# Minibinder substitutions against a winged helix DNA-binding protein from Umezawaea

Target sequence: MTEPQTTARRIAVLHHGAESTARTVDAHAAVLARDDVSAAIASTEALESACEAALAGAGQVRADGAPLVRRLSRNRVTAPWCDLVSRLSRQVPPFGGSAREVVEERLRATGLLLAWCAVEGWAAELRELPAPPEHVGGDGPRSNPFSTPVRLRHGWALIGRGLDVEVSEREVRTWRELDGRPVGEVSAALRRHDPRERPEDTAATVAWLVRRGVVEAPPRVLLSGGTASRALPR

Starting binder: MSLIFFNKKMTFEEFAKQFKEGFKEISEELGLTEEEYKEVQKIKNSQLKHYKKLFEKLGENAAELIHVFFL

Predicted complex (target, then binder):
Amino acid sequence: MTEPQTTARRIAVLHHGAESTARTVDAHAAVLARDDVSAAIASTEALESACEAALAGAGQVRADGAPLVRRLSRNRVTAPWCDLVSRLSRQVPPFGGSAREVVEERLRATGLLLAWCAVEGWAAELRELPAPPEHVGGDGPRSNPFSTPVRLRHGWALIGRGLDVEVSEREVRTWRELDGRPVGEVSAALRRHDPRERPEDTAATVAWLVRRGVVEAPPRVLLSGGTASRALPR
Amino acid sequence: MSLIFFNKKMTFEEFAKQFKEGFKEISEELGLTEEEYKEVQKIKNSQLKHYKKLFEKLGENAAELIHVFFL
Repeated sequence: MTEPQTTARRIAVLHHGAESTARTVDAHAAVLARDDVSAAIASTEALESACEAALAGAGQVRADGAPLVRRLSRNRVTAPWCDLVSRLSRQVPPFGGSAREVVEERLRATGLLLAWCAVEGWAAELRELPAPPEHVGGDGPRSNPFSTPVRLRHGWALIGRGLDVEVSEREVRTWRELDGRPVGEVSAALRRHDPRERPEDTAATVAWLVRRGVVEAPPRVLLSGGTASRALPR
Repeated sequence: MSLIFFNKKMTFEEFAKQFKEGFKEISEELGLTEEEYKEVQKIKNSQLKHYKKLFEKLGENAAELIHVFFL
């Protein structure tokens, strides 16, 4: 029998993750309909629900009434994300600016949080999150904000915006580390969880994910990172 | 088939069948109390209601937008 705290955590993660995913879909639909107001609202709600999933995964199953950003700052696991979430939650589309960019930033952060909750926060209490993504200065591969990992009966898929890419759990763990930093740094991060992770396998995985459209990267990174023709029909 | 396909030709009925199967597997894995089972069923029903509205609005195009947290 699963311990009561484990079950309560898993149900809370499922609840908030499901809500976050539904709002993500709403945001995408609103963008297609050119409904900027609905897209902004839905993307904010998606991000907030993903934060709740992360708090639940880190052991805060019940809300304590404090504002979300304050709760994030008080939890050791989520605290590093507090400033980013605060900025993204309060950001309004500028007059003459792109509402799509605001929505995309929120959904990228949302997808990364959910990927960690789906893997780490489900299996065990969430003990860490990656460093929050920063847009400035990153030329490396970056996860597509319009795809999200889905746990299947016997594996995983990255799904969204017409994409359906079968992946292993290792490939999901790789995908969630892709925030624009160099592949070497991604490989080093993966080795913290599996010391046998090989840098050449990391590069090949990234190249495969880029070809499948779930990761974005400059063409130069693709050419240097093992773009061997073996990636399809994998 | 070990992969759920969200493509342009998936009907809501096809989607709902796979979605319900996923929640059944979750419920069996978790070993739920009666109260916890009710909570998971509420989550499932809320999600199905949401996706039904999406399919009504977008038809088969809903498949391009759909992704779910867990199945």

All structures and changes in binding described here were predicted by computation, and none was checked by measurement.

## Round 1

Introducing asparagine in place of Glu25, in the binder's first helix, raised its predicted affinity. The glutamate had packed against Arg153, in a target loop, and formed a salt bridge with it. The shorter, neutral asparagine kept the packing and made a hydrogen bond instead.

Nearby, binder Ile26 gained contact with target Trp122, and binder Leu71 reached target Leu152, while contacts with target Thr7 and Ile159 dropped away. The benefit may have come from this resettling as much as from the new bond. This design became the reference.

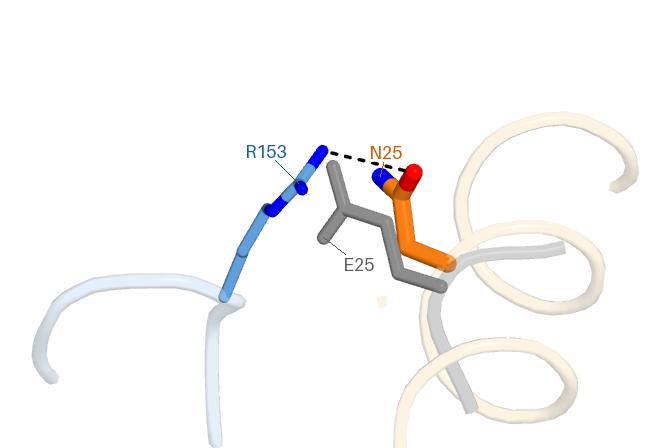
Asparagine in place of Glu25 beside target Arg153, with the old side chain gray, the new one orange and target residues blue. Here and below, any dashes link polar atoms that lie close in one sampled model; a bond that most other predictions lack is treated as absent in the text.

## Round 2

Binding after placing isoleucine at Leu32 and leucine at Ile66 was predicted to be much weaker. Both binder loop residues had only grazed the target, Leu32 at Thr7 and Ile11, and Ile66 at Val25, Ile159 and Gly160. The variant could not be placed reliably on the target. Moving a side-chain branch can alter a loop's preferred shape, but neither substitution was tested alone. Both were dropped.

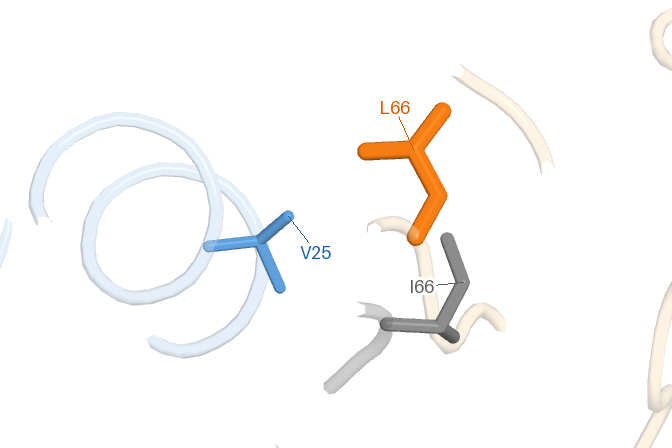
Leucine in place of Ile66, with target Val25.

## Round 3

With glutamine in place of Glu64 and leucine in place of Phe69, the binder was predicted to bind more loosely. Phe69, in the binder's C-terminal loop, had lain against target Val13, Leu14, Gly17, Leu114 and Ala118. Leucine reached only Gly17, suggesting that it was too small for this hydrophobic pocket. In the binder's third helix, Gln64 lost the backbone hydrogen bonds to target Arg161 and Gly162. Either loss could have mattered, and the reference stood.

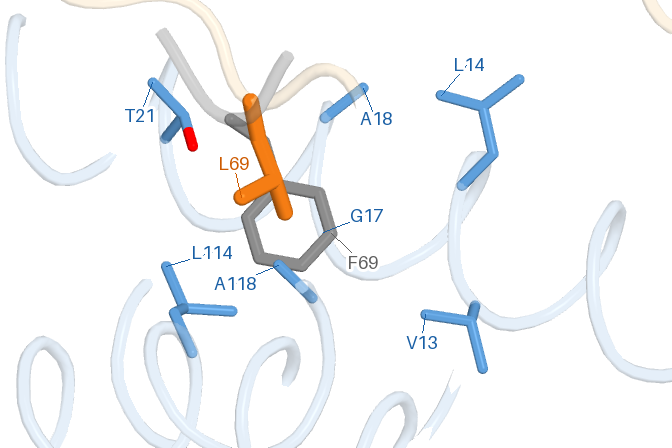
Leucine in place of Phe69, among target Val13, Leu14, Gly17, Leu114 and Ala118.

## Round 4

Introducing tyrosine in place of Phe12 and glutamine in place of Glu36 raised the binder's predicted affinity. Position 12, in the first helix, made no lasting target contact with either ring. Position 36, in the second helix, rested on target Ile11 before and after.

Binder Leu32 now also packed on Ile11, although contacts with target Thr21 and Leu152 were lost. A neutral amide may have suited the hydrophobic surroundings of Ile11 better than a carboxylate, but the effects of the two substitutions could not be separated. Both were carried into the new reference.

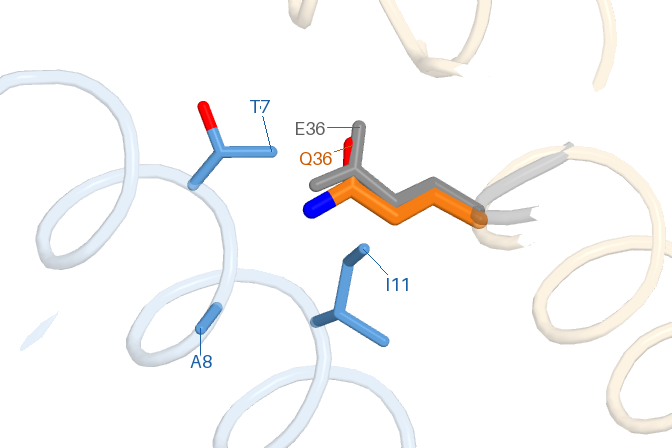
Glutamine in place of Glu36, near target Thr7, Ala8 and Ile11.

## Round 5

Binding after introducing leucine in place of Glu64 was computed to be weaker. The binder's backbone at this position had hydrogen-bonded to target Arg161 and Gly162, whereas Leu64 merely brushed Arg161. Binder Asn25 and Leu54 also lost their target contacts. Since the bonds at position 64 belonged to the backbone, the glutamate probably helped indirectly, by favoring the right local geometry. The reference kept Glu64.

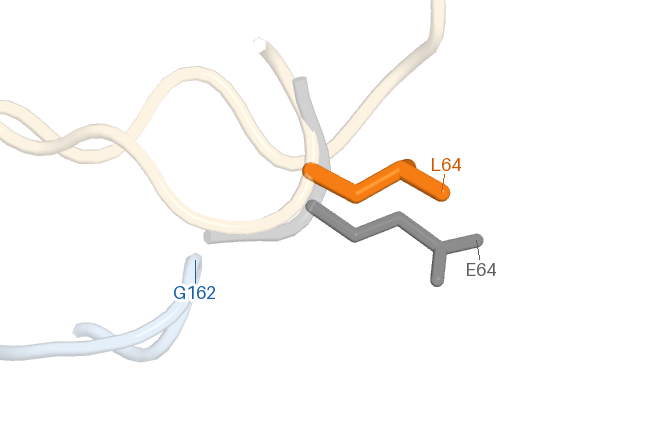
Leucine in place of Glu64, with target Gly162.

## Round 6

With tryptophan in place of Val68, the binder was expected to bind far more loosely. This valine in the C-terminal loop had packed against Val150 on a target strand. No dependable bound arrangement emerged for the variant. The bulky indole may not have fitted where a compact branched side chain had sat, and it was not retained.

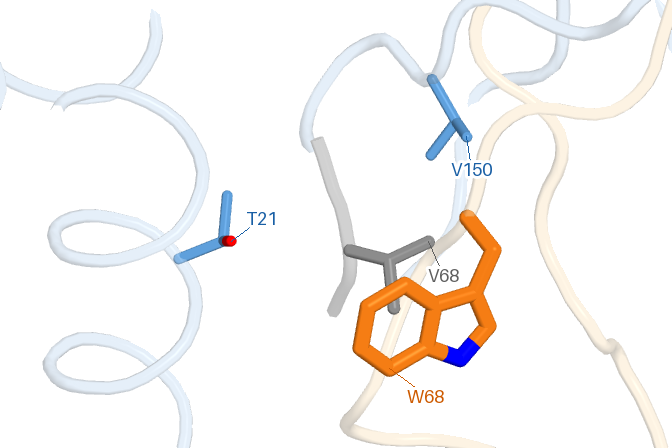
Tryptophan in place of Val68, overlaid on the reference pose near target Thr21 and Val150.

## Round 7

Introducing methionine in place of Lys44, in the binder's second helix, sharply lowered its predicted affinity. Neither side chain made a persistent contact with the target. Elsewhere, binder Asn25 lost its hydrogen bond to target Arg153, and binder Glu64 lost its backbone bonds to target Arg161 and Gly162. This suggested an indirect effect on the binder's shape or seating, though the contacts did not explain its size. Lys44 stayed.

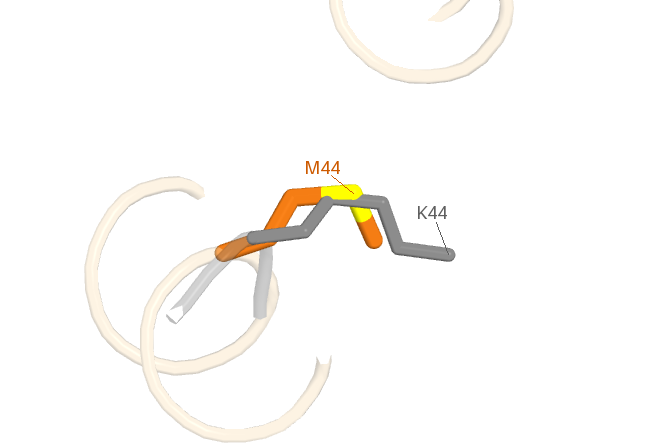
Methionine in place of Lys44, with the old binder overlaid on the new pose and no target residue close enough to draw.

## Round 8

Binding with serine in place of Ala63 and leucine in place of Glu64 was predicted to be weaker. Position 63, in the binder's third helix, stayed clear of the target with either residue. Leu64 again lacked the backbone bonds to target Arg161 and Gly162, and this time held no stable contact at all. The result resembled Round 5, so serine offered no evident rescue. The reference was unchanged.

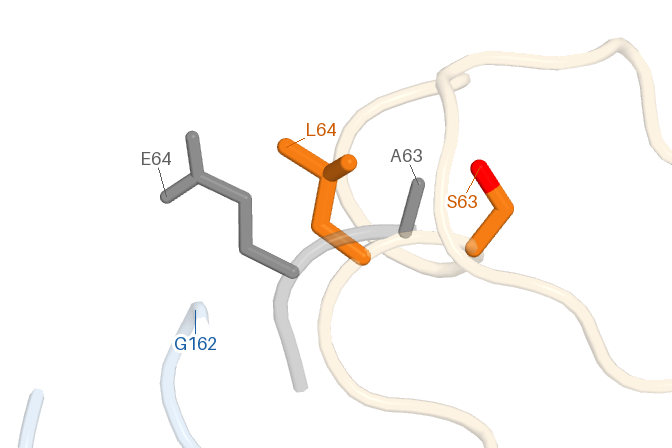
Leucine in place of Glu64 and serine in place of Ala63, with target Gly162.

## Round 9

After tyrosine replaced Ile43 and serine replaced Val68, the binder was predicted to bind much more loosely. Ile43, in the second helix, had packed on target His15, and Val68 on target Val150. The variant's position on the target was uncertain. Tyrosine may have crowded the helical face, or serine may have removed needed hydrophobic surface. Together with Round 6, this was consistent with a narrow tolerance at position 68, although serine was not tested alone. Neither substitution was kept.

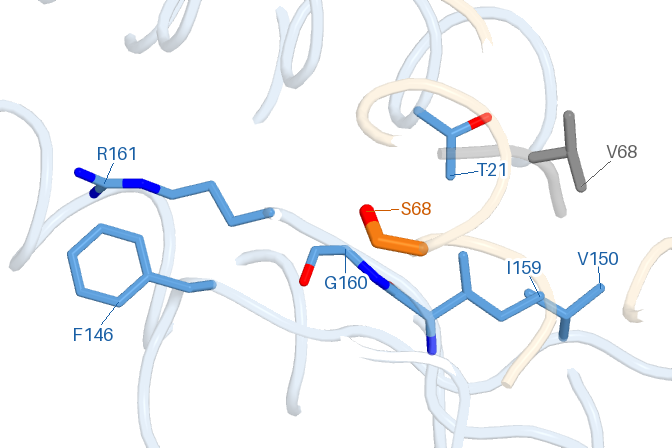
Serine in place of Val68, overlaid on the reference pose near target Phe146, Val150 and Ile159.

## Round 10

Introducing valine in place of both Phe6 and Leu71 lowered the binder's predicted affinity. In the N-terminal loop, Val6 picked up contacts with target Gly162, Leu163 and Asp164, where phenylalanine had held none. At the C-terminus, Val71 still touched target Val150 but lost the backbone hydrogen bond to target Arg151. Binder Val68 also left Val150, and binder Glu64 lost its bond to target Arg161. The new packing apparently did not make up for these losses, and the reference stood.

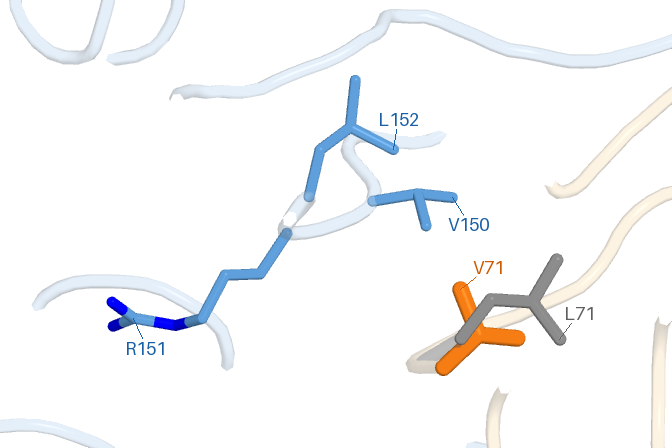
Valine in place of Leu71, beside target Val150, Arg151 and Leu152.

## Round 11

Binding after introducing isoleucine in place of Gln18 was predicted to be about the same. This position in the binder's first helix did not engage the target in either form. Binder His67 gained packing on target Thr21 and Thr148, while binder Asn25 lost its hydrogen bond to target Arg153, which suggested that this bond was not essential by itself. The reference kept Gln18.

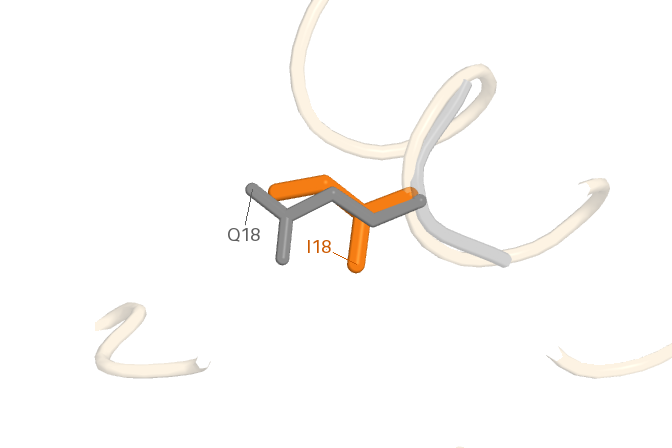
Isoleucine in place of Gln18, with no target residue close enough to draw.

## Round 12

With leucine in place of His67, the binder was computed to bind far more loosely. This histidine in the C-terminal loop had nestled among target Thr24, Val25, His28, Phe146 and Gly160 and hydrogen-bonded to target Thr148. The leucine variant yielded no trustworthy complex. Leucine offers neither a flat ring nor a side-chain hydrogen bond, and this partly polar site may have needed both. His67 was retained.

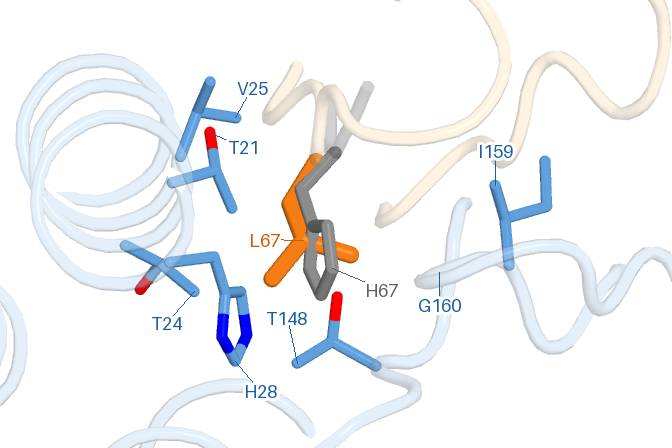
Leucine in place of His67, overlaid on the reference pose among target Thr24, Val25, His28, Thr148 and Gly160.

## Round 13

Introducing lysine in place of Leu54, in the binder's second helix, left its predicted affinity about level. Leucine had packed on target Val25. Lysine kept that contact, plausibly through its long aliphatic stem, and added a salt bridge to target Asp26. Exposed salt bridges often yield little because both charges give up contact with water, which may explain the lack of gain. The reference kept Leu54.

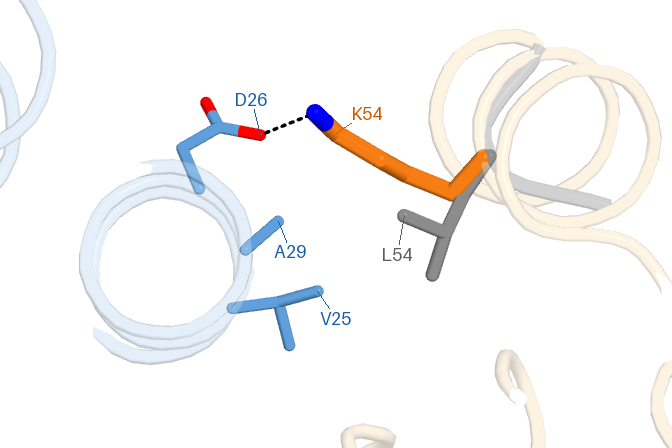
Lysine in place of Leu54, beside target Val25, Asp26 and Ala29.

## Round 14

Binding with arginine in place of Leu3 was computed to be essentially unchanged. In the binder's N-terminal loop, leucine had rested on target Asp164. Arginine instead formed a salt bridge with target Glu166, while binder Phe5 took up contacts with target Leu152 and Asp164. This end of the binder seemed able to trade one set of interactions for another at little cost or benefit. The substitution was not carried forward.

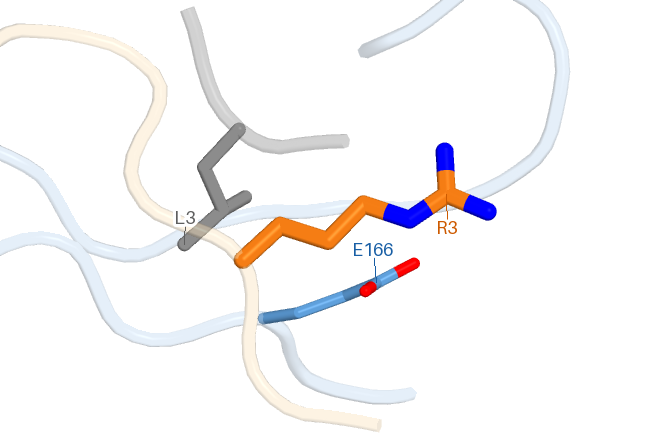
Arginine in place of Leu3 near target Glu166, with the old binder overlaid on the new pose.

## Round 15

After leucine replaced Phe6 and tyrosine replaced Gln36, the binder was expected to bind more loosely. Leu6 only skimmed target Asp164. Tyr36 extended the glutamine's contact with target Ile11 to Thr7 and Ala8, and hydrogen-bonded to the backbone of target Pro4. Binder Leu32, however, lost its packing on Ile11.

The ring may have displaced a better-fitting neighbor. Alternatively, Phe6 may have supported the binder's own structure, since both variants lacking it fared worse. The reference stood.

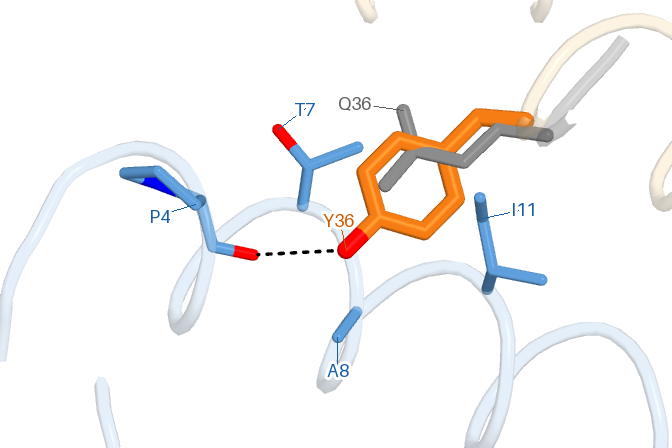
Tyrosine in place of Gln36, with target Pro4, Thr7, Ala8 and Ile11.

## Round 16

Introducing lysine in place of Glu29 and methionine in place of Leu30, both in the binder's first helix, lowered its predicted affinity. Glu29 had lightly touched target Trp122, and lysine made no regular contact. Met30 kept leucine's packing on target Arg10 but exchanged Trp122 for Ile11. Binder Asn25 also parted from target Arg153, and binder Leu54 from target Val25. A positive charge near target Arg151 and Arg153, or the lost packing on Trp122, could have been responsible. Both substitutions were dropped.

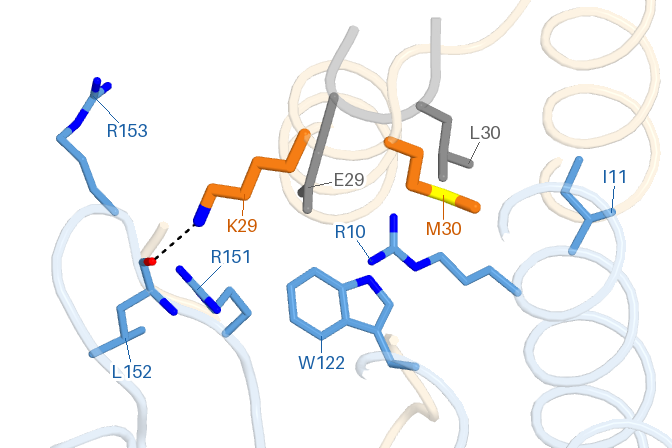
Lysine in place of Glu29 and methionine in place of Leu30, near target Arg10, Ile11, Trp122, Arg151 and Arg153.

## Round 17

Binding with phenylalanine in place of Gln47 and methionine in place of Phe70 was predicted to be much weaker. Gln47, in the binder's second helix, had packed on target Ala18 and hydrogen-bonded to target Glu19. Phe70, in the C-terminal loop, had lain against target Leu14 and Arg151. The modelling settled on no convincing complex. Phenylalanine could not supply the amide's hydrogen bond, and methionine lacked a rigid aromatic face, so either might have caused the decline. The reference was kept.

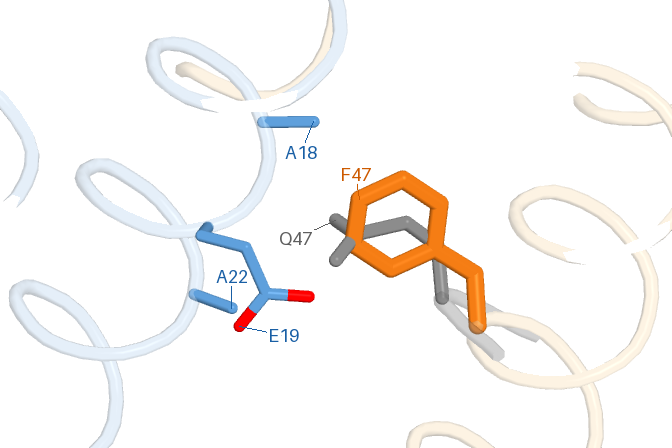
Phenylalanine in place of Gln47, overlaid on the reference pose near target Ala18, Glu19 and Ala22.

## Final design

The best design came from Round 4, with tyrosine in place of Phe12, asparagine in place of Glu25 and glutamine in place of Glu36. It was predicted to bind far better than the starting binder, and its interface was modelled with confidence.

Final sequence: MSLIFFNKKMTYEEFAKQFKEGFKNISEELGLTEEQYKEVQKIKNSQLKHYKKLFEKLGENAAELIHVFFL

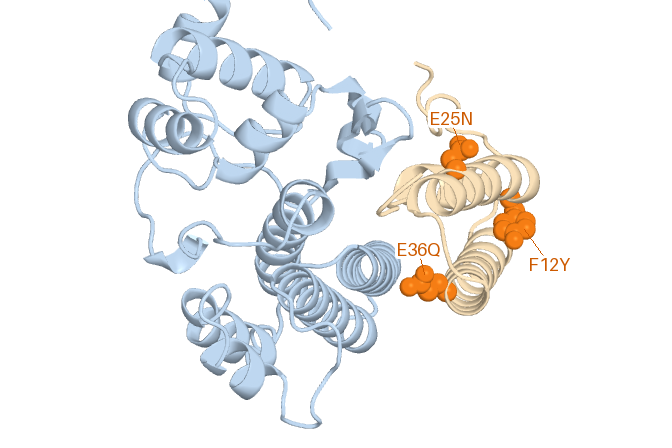
The final complex, with the target pale blue, the binder pale orange and side chains that differ from the start shown as orange spheres.

## What the predictions favored for this target

The binder's C-terminal loop appeared to carry much of the interface. The predictions favored histidine at position 67 to pack and bond beside target Thr148, and a compact hydrophobic residue at 68 against target Val150. Aromatic rings at 69 and 70 covered the surface around target Leu14, though each was changed only alongside another residue. The backbones of binder Phe69 and Leu71 bonded to target Arg151, and glutamate at 64 best preserved the backbone bonds to target Arg161 and Gly162.

Along the target's first helix, the favored design offered hydrophobic binder Leu30, Leu32, Val40 and Ile43 to Arg10, Ile11 and His15, then polar binder Gln47 and His50 to Glu19, Arg23 and Asp26. Neutral asparagine was preferred to glutamate at binder position 25, and glutamine at 36 was favored in combination with Tyr12.

The predictions argued against bulk at binder position 68 and leucine at 64 or 67. They also cautioned against treating residues with little target contact, such as Lys44, as free to change. New salt bridges from positions 3 and 54 were tolerated without predicted gain, and extra contacts did not help in variants that gave up existing packing or backbone bonds.